# A nanobody against a T9SS domain protein

The surface our nanobody covered was mostly beta strand, with a hydrophobic patch beside polar and charged side chains. It belonged to a T9SS C-terminal target domain-containing protein from Chryseotalea sanaruensis. Every structure and outcome here is a model's prediction, untested by experiment.

The target: MTNARSLQITPDCDQFNVKVTVDQNNKVVLEVTGLKGKQLLHLVGNKGFAKQNISEEELNNLGKGSYVLIVIDQKGSENFCQKHVDFTIN

The starting binder: QVQLVESGGGLVQSGDSLRLSCTASGRISDDFTLGWYRQAPGKRRELVADIFIGGLTLYADSVKGRFTISRDNTKDTVYLQMNSLKPEDTAVYYCNAYNRNTGVNYWGKGTQVTVSS

In silico complex, binder last:
Amino acid sequence: MTNARSLQITPDCDQFNVKVTVDQNNKVVLEVTGLKGKQLLHLVGNKGFAKQNISEEELNNLGKGSYVLIVIDQKGSENFCQKHVDFTIN
Amino acid sequence: QVQLVESGGGLVQSGDSLRLSCTASGRISDDFTLGWYRQAPGKRRELVADIFIGGLTLYADSVKGRFTISRDNTKDTVYLQMNSLKPEDTAVYYCNAYNRNTGVNYWGKGTQVTVSS
């Protein structure tokens, strides 16, 4: 028996991938692959914006600034995967 | 490789304060987002607080104004100051370190916080 339980990384997150693209019109495109559960989005920005449970529509109404999007695949009561993706609205 | 060890949990009464600590056994650089998550019996693990490079913070709505996350990079430690505790805060609290360059998460074993009325 290894120490795998003590690491609490039992969910296999290697297939969970997130890409954010911002086009010249400041449209934010979120691409998520390997999602197996509920998608949750949280966002923080360098000008004081911070919101849990943001919608994709809200991503397209952001002011200029630098942001970190937290994307969570909540695959069950005890398991979830997360990725953090930086992007900028110019 | 990072191992995270939480401490500071316990049994307290409603209205009390606790301070959780999480110390990394490996080096934590400025490239890590550090955070606290919690899981109550029968519920999903949920965000409590994250602290990002540059000092930006994100809190769950249920803890804003009561909890404060901070980090001390010289000690490879993240803290959660929990004030005005409520029975609804009862959970196992997990430390998280997310390496922004590799996309790898590290999790602690958790520390129990129990708030009685």

Numbering runs sequentially along each chain, without an antibody scheme. Edited residues are always the binder's.

## Candidate 1: Asn105Tyr

We begin in CDR3, where Asn105 hydrogen-bonded to the side chain and backbone of target Gln82. Our calculations indicated that Asn105Tyr disfavored complex formation. Tyrosine reached target Cys13 and the Phe80 backbone, but that apparently did not repay the lost Gln82 bonds.

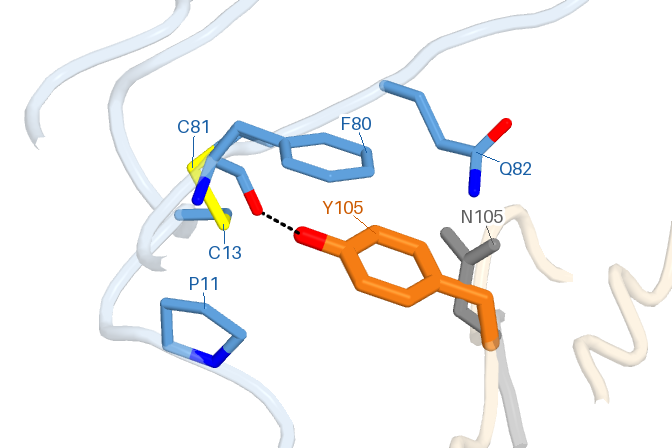
Asn105Tyr near target Cys13, Phe80 and Gln82, with the old side chain gray, the new orange and target residues blue. Here and below, any dashes link polar atoms that lie close in one sampled model; a bond that most other predictions lack is treated as absent in the text.

## Candidate 2: Phe52Tyr, Tyr98Lys, Asn105Ala

Phe52 lay against target Val44, Val68 and Ile70, Tyr98 against Lys83 and His84, and Asn105 against Gln82. The binder bearing all three edits was predicted to perform like the starting design, which stayed. The pose shifted and binder Arg45 gained a salt bridge to target Glu78, so gains may have masked losses.

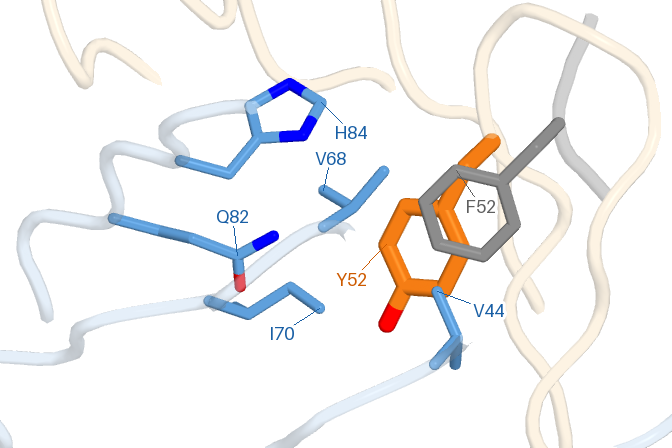
Phe52Tyr near target Val44, Val68 and Ile70.

## Candidate 3: Asp50Tyr, Leu56Met, Tyr98Phe

Asp50 only grazed target Ile70, Leu56 touched Val44 and Asn46, and Tyr98 hydrogen-bonded to the His84 backbone. Following these edits, predicted binding was greatly enhanced, and all three were carried forward. Tyr50 hydrogen-bonded to target Gln82, Met56 met Val44 and Gly45, and Phe98 rested against Gln82 and His84. Removing a charge beside the hydrophobic patch may have helped, but this candidate alone could not apportion credit.

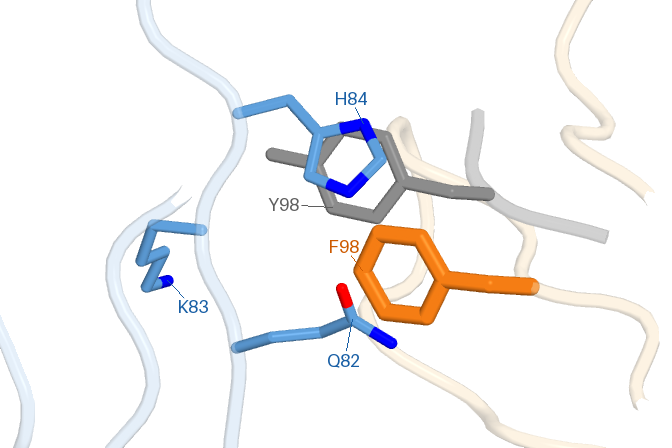
Tyr98Phe near target Gln82, Lys83 and His84.

## Candidate 4: Gly103Glu

Gly103, in CDR3, had no lasting contact with the target. In this model, Gly103Glu appeared to leave the binder better at binding, and it was kept. The glutamate formed a salt bridge with target Lys83, probably putting an unused charge to work.

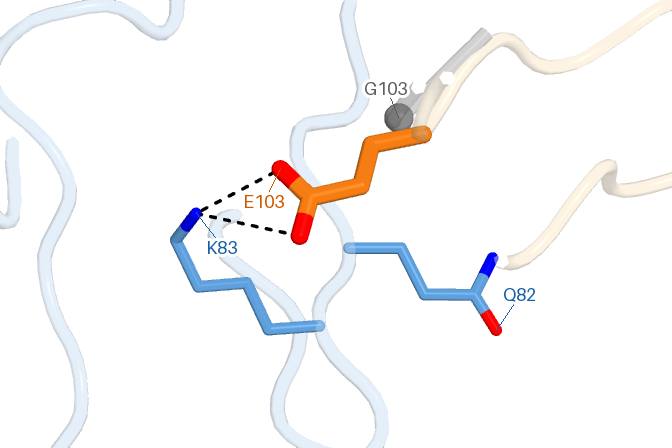
Gly103Glu near target Gln82 and Lys83.

## Candidate 5: Tyr50Asn, Arg100Gln, Asn105His

Tyr50 and Asn105 both hydrogen-bonded to target Gln82, while Arg100 held His84 and formed a salt bridge with Asp86. Our calculations indicated that these edits strongly disfavored complex formation. No reliable pose emerged, so we could neither read new contacts nor blame any one edit.

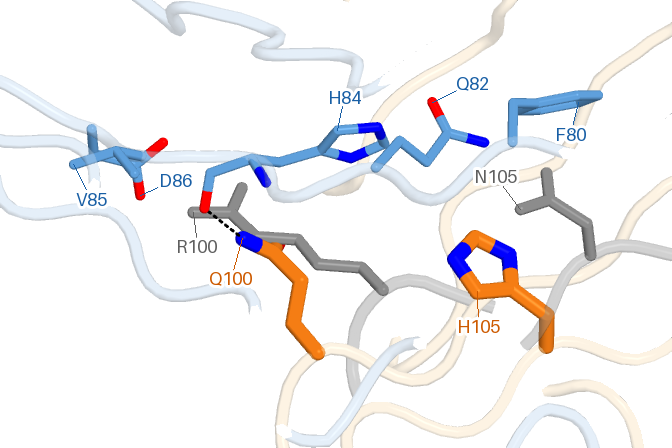
Arg100Gln and Asn105His near target Gln82, His84 and Asp86.

## Candidate 6: Asn105Ser

Asn105 still had its hydrogen bond to target Gln82. The binder bearing Asn105Ser was predicted to underperform the best design so far. Serine made that bond too, so the contacts did not readily explain the loss.

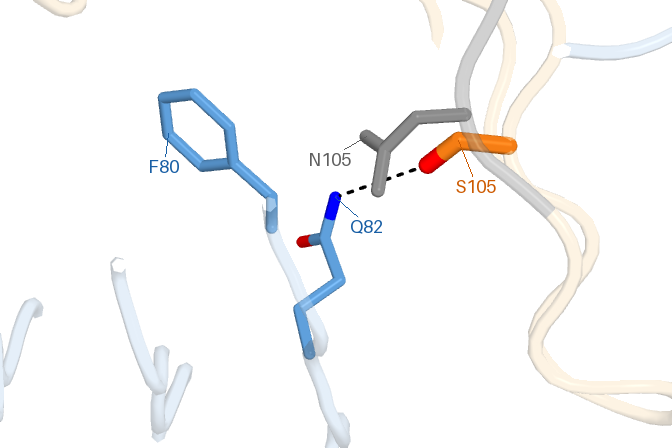
Asn105Ser near target Phe80 and Gln82.

## Candidate 7: Phe52Leu, Phe98Gly, Glu103Asp

Phe52 touched target Val44, Ile70 and His84, Phe98 lay against Gln82 and His84, and Glu103 paired with Lys83. Following these edits, predicted binding was sharply reduced. The model could not place the binder with confidence. Glycine would remove an entire ring from the interface, a plausible but unproven cause.

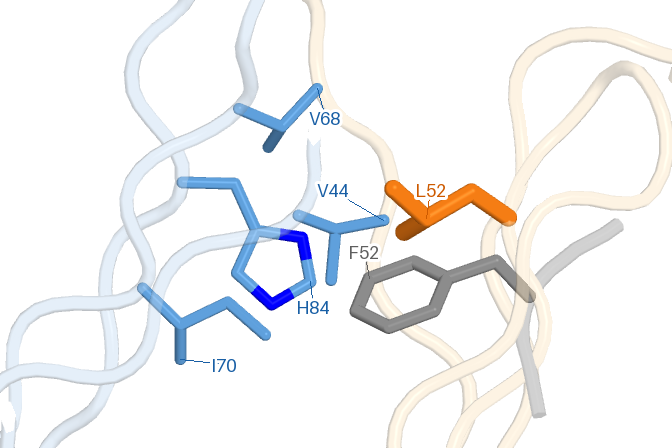
Phe52Leu near target Val44, Val68, Ile70 and His84.

## Candidate 8: Met56Leu

Met56, in CDR2, touched target Val44 and Gly45. In this model, Met56Leu appeared to leave the binder no better or worse at binding, so methionine stayed. Leucine still reached Val44, suggesting that this position contributed little to candidate 3's gain.

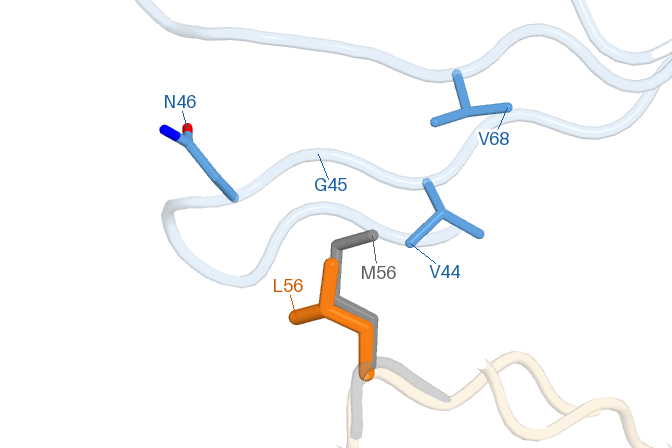
Met56Leu near target Val44, Gly45 and Asn46.

## Candidate 9: Leu58Val

Leu58, also in CDR2, nestled among target His42, Val44, Ala50, Lys51 and Gln52. Our calculations indicated that Leu58Val strongly disfavored complex formation. Valine kept only Val44 and Ala50, and was probably too short to fill the site.

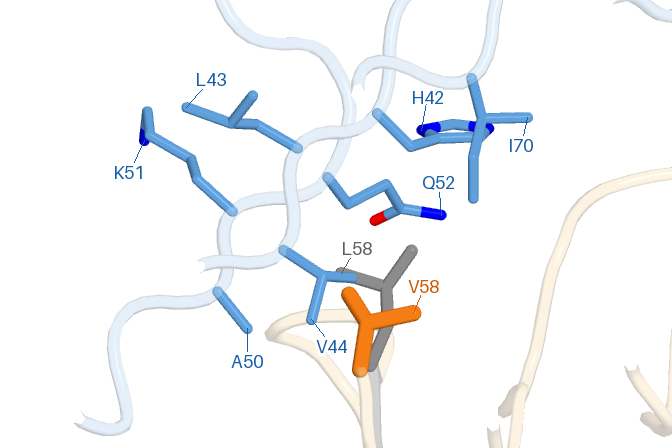
Leu58Val near target His42, Val44, Ala50, Lys51 and Gln52.

## Candidate 10: Leu58Trp

The same leucine, spanning target His42 to Ala50 and their neighbors, now gave way to a large ring. The binder bearing Leu58Trp was predicted to fall far short of the best design so far. Tryptophan touched target His42, Val44 and Gln52 but lost Ala50 and Lys51, suggesting that shape mattered more than bulk.

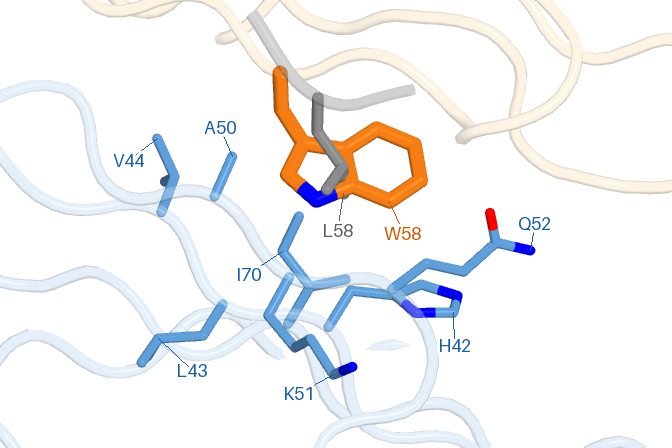
Leu58Trp near target His42, Val44, Ala50, Lys51 and Gln52.

## Candidate 11: Phe98Glu

Back in CDR3, Phe98 rested against target Gln82 and His84. Following Phe98Glu, predicted binding was greatly reduced. Glutamate hydrogen-bonded to His84 but let go of Gln82, and binder Thr33 lost His84. One polar bond was probably a poor exchange for the ring's broad surface.

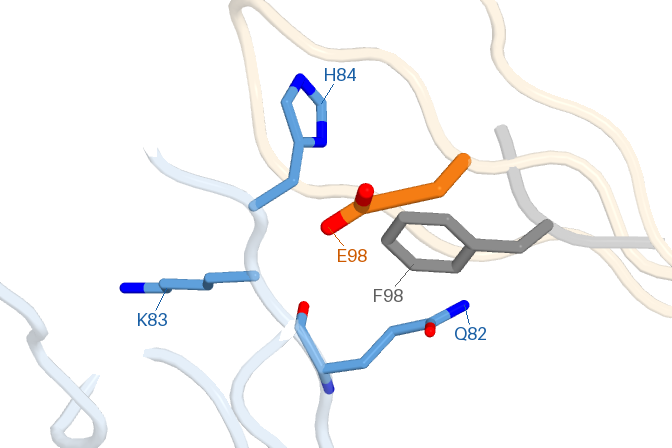
Phe98Glu near target Gln82, Lys83 and His84.

## Candidate 12: Glu103Asp

Glu103 made the salt bridge to target Lys83. In this model, Glu103Asp appeared to leave binding about the same, and glutamate stayed. Aspartate preserved the bridge, so charge seemed to matter more than length, perhaps because lysine is flexible.

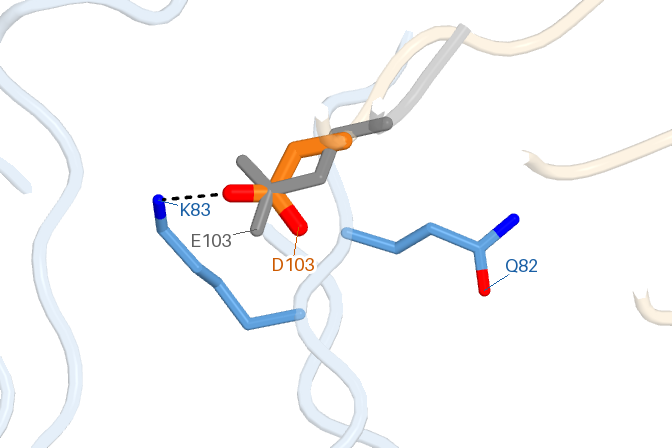
Glu103Asp near target Gln82 and Lys83.

## Candidate 13: Phe98Tyr

This edit restored the hydroxyl to the Phe98 ring, which lay against target Gln82 and His84. Our calculations indicated that Phe98Tyr disfavored complex formation. Tyrosine regained Lys83 and the hydrogen bond to the His84 backbone but left Gln82, so the hydroxyl may have seated the ring less well. Phe98 thus probably earned part of candidate 3's gain.

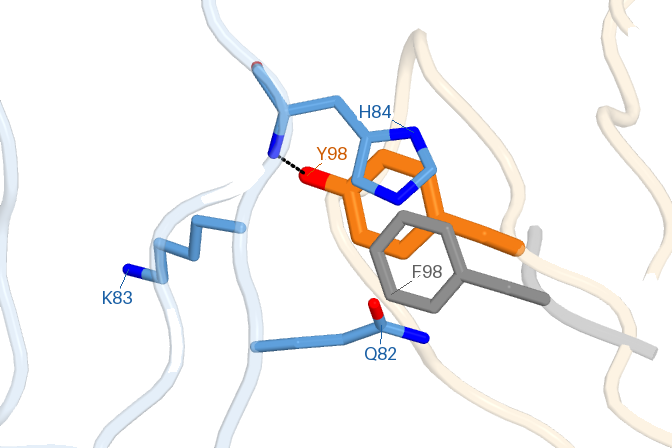
Phe98Tyr near target Gln82, Lys83 and His84.

## Candidate 14: Phe52Arg, Leu58Ala, Tyr59Val

Phe52 and Leu58 both covered target Val44 and its surroundings, while Tyr59 just brushed Gln52. The binder bearing these edits was predicted to underperform the best design so far. The pose moved: Arg52 hydrogen-bonded to target Ser66, Ala58 met Gly48 and Phe49, and Val59 made backbone bonds with Gly48 and Ala50. These may have partly offset the lost hydrophobic packing.

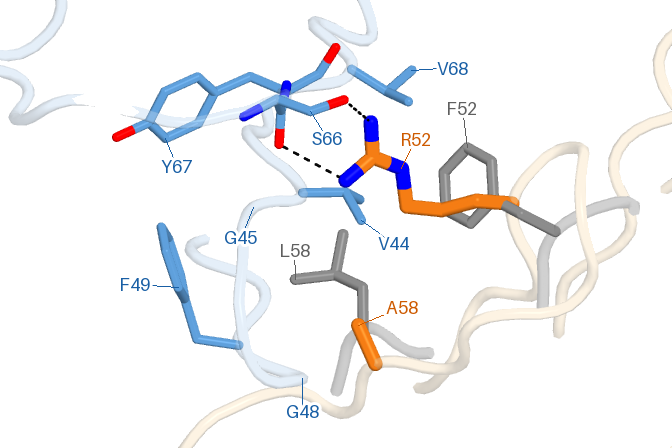
Phe52Arg and Leu58Ala near target Val44, Gly48, Phe49 and Ser66, with the old binder laid onto the new pose.

## Candidate 15: Phe52Leu

Phe52, in CDR2, leaned on target Val44, Ile70 and His84. Following Phe52Leu alone, predicted binding was enhanced, and the edit was carried forward. Leucine traded His84 for Val68, and its branched shape probably fitted the aliphatic patch better. With Glu103Asp neutral alone, suspicion for candidate 7 now fell on Phe98Gly.

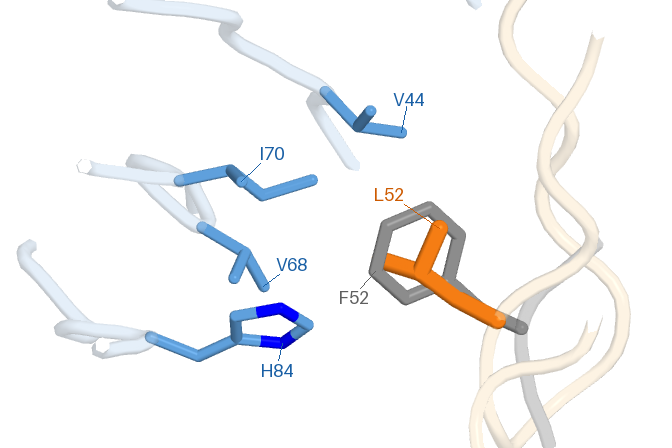
Phe52Leu near target Val44, Val68, Ile70 and His84.

## Candidate 16: Leu58Asp

Leu58 still sat among target His42, Val44, Ala50, Lys51 and Gln52. In this model, Leu58Asp appeared to leave the binder far worse at binding. Aspartate kept only Ala50, and binder Tyr50 lost its bond to target Gln82. A short, charged side chain was likely costly to bury here.

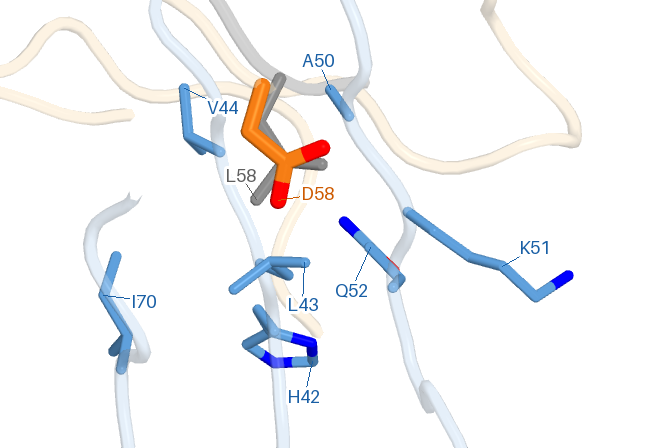
Leu58Asp near target His42, Val44, Ala50, Lys51 and Gln52.

## Candidate 17: Leu52Trp

Leu52 covered target Val44, Val68 and Ile70. Our calculations indicated that Leu52Trp disfavored complex formation. Like phenylalanine before it, tryptophan touched His84 instead of Val68, and binder Tyr50 lost target Ile70. The larger ring may have crowded the patch.

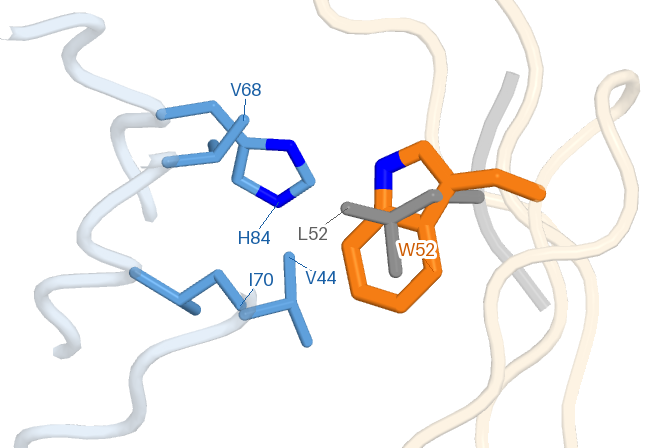
Leu52Trp near target Val44, Val68, Ile70 and His84.

## Candidate 18: Tyr59Leu

Tyr59, in CDR2, made only glancing contact with target Gln52. The binder bearing Tyr59Leu was predicted to perform like the best design so far, so tyrosine stayed. Leucine was equally remote, which probably explained the indifference.

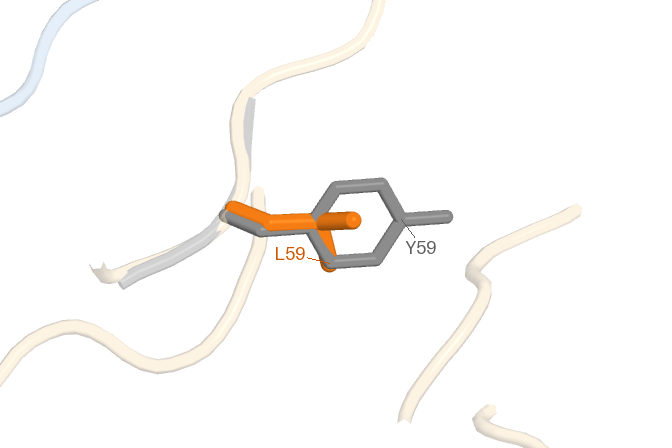
Tyr59Leu, with no target residue close enough to be drawn.

## What this target wants from a binder

The best design overall was candidate 15, carrying Asp50Tyr, Phe52Leu, Leu56Met, Tyr98Phe and Gly103Glu. It was predicted to bind far better than the start, with a confidently modelled interface.

Its sequence: QVQLVESGGGLVQSGDSLRLSCTASGRISDDFTLGWYRQAPGKRRELVAYILIGGMTLYADSVKGRFTISRDNTKDTVYLQMNSLKPEDTAVYYCNAFNRNTEVNYWGKGTQVTVSS

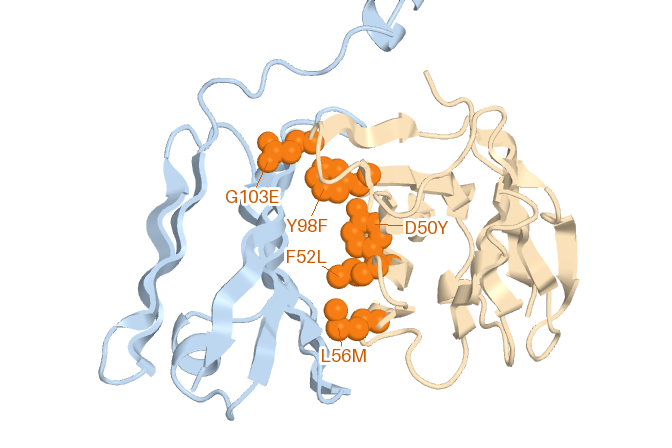
The final complex, with the target pale blue, the binder pale orange and side chains differing from the start as orange spheres.

On the hydrophobic side, the predictions favored leucine at binder position 52, over target Val44, Val68 and Ile70, and leucine at 58, among target His42, Val44 and Ala50. Position 56 accepted methionine or leucine, and 59 tyrosine or leucine.

Along the target strand from Gln82 to Asp86, they favored phenylalanine at binder position 98, either acidic residue at 103 facing Lys83, and asparagine at 105 bonding to Gln82. Binder Tyr50 also bonded to Gln82, and Arg100 paired with Asp86, though neither was tested alone. The unedited framework, including Tyr37, Arg45 and Trp107, held target Glu78 and Phe80.

The predictions argued against bulky rings at 52, shorter, bulkier or acidic residues at 58, tyrosine or glutamate at 98, and tyrosine or serine at 105. In these models, a new hydrogen bond was no substitute for a side chain that fitted.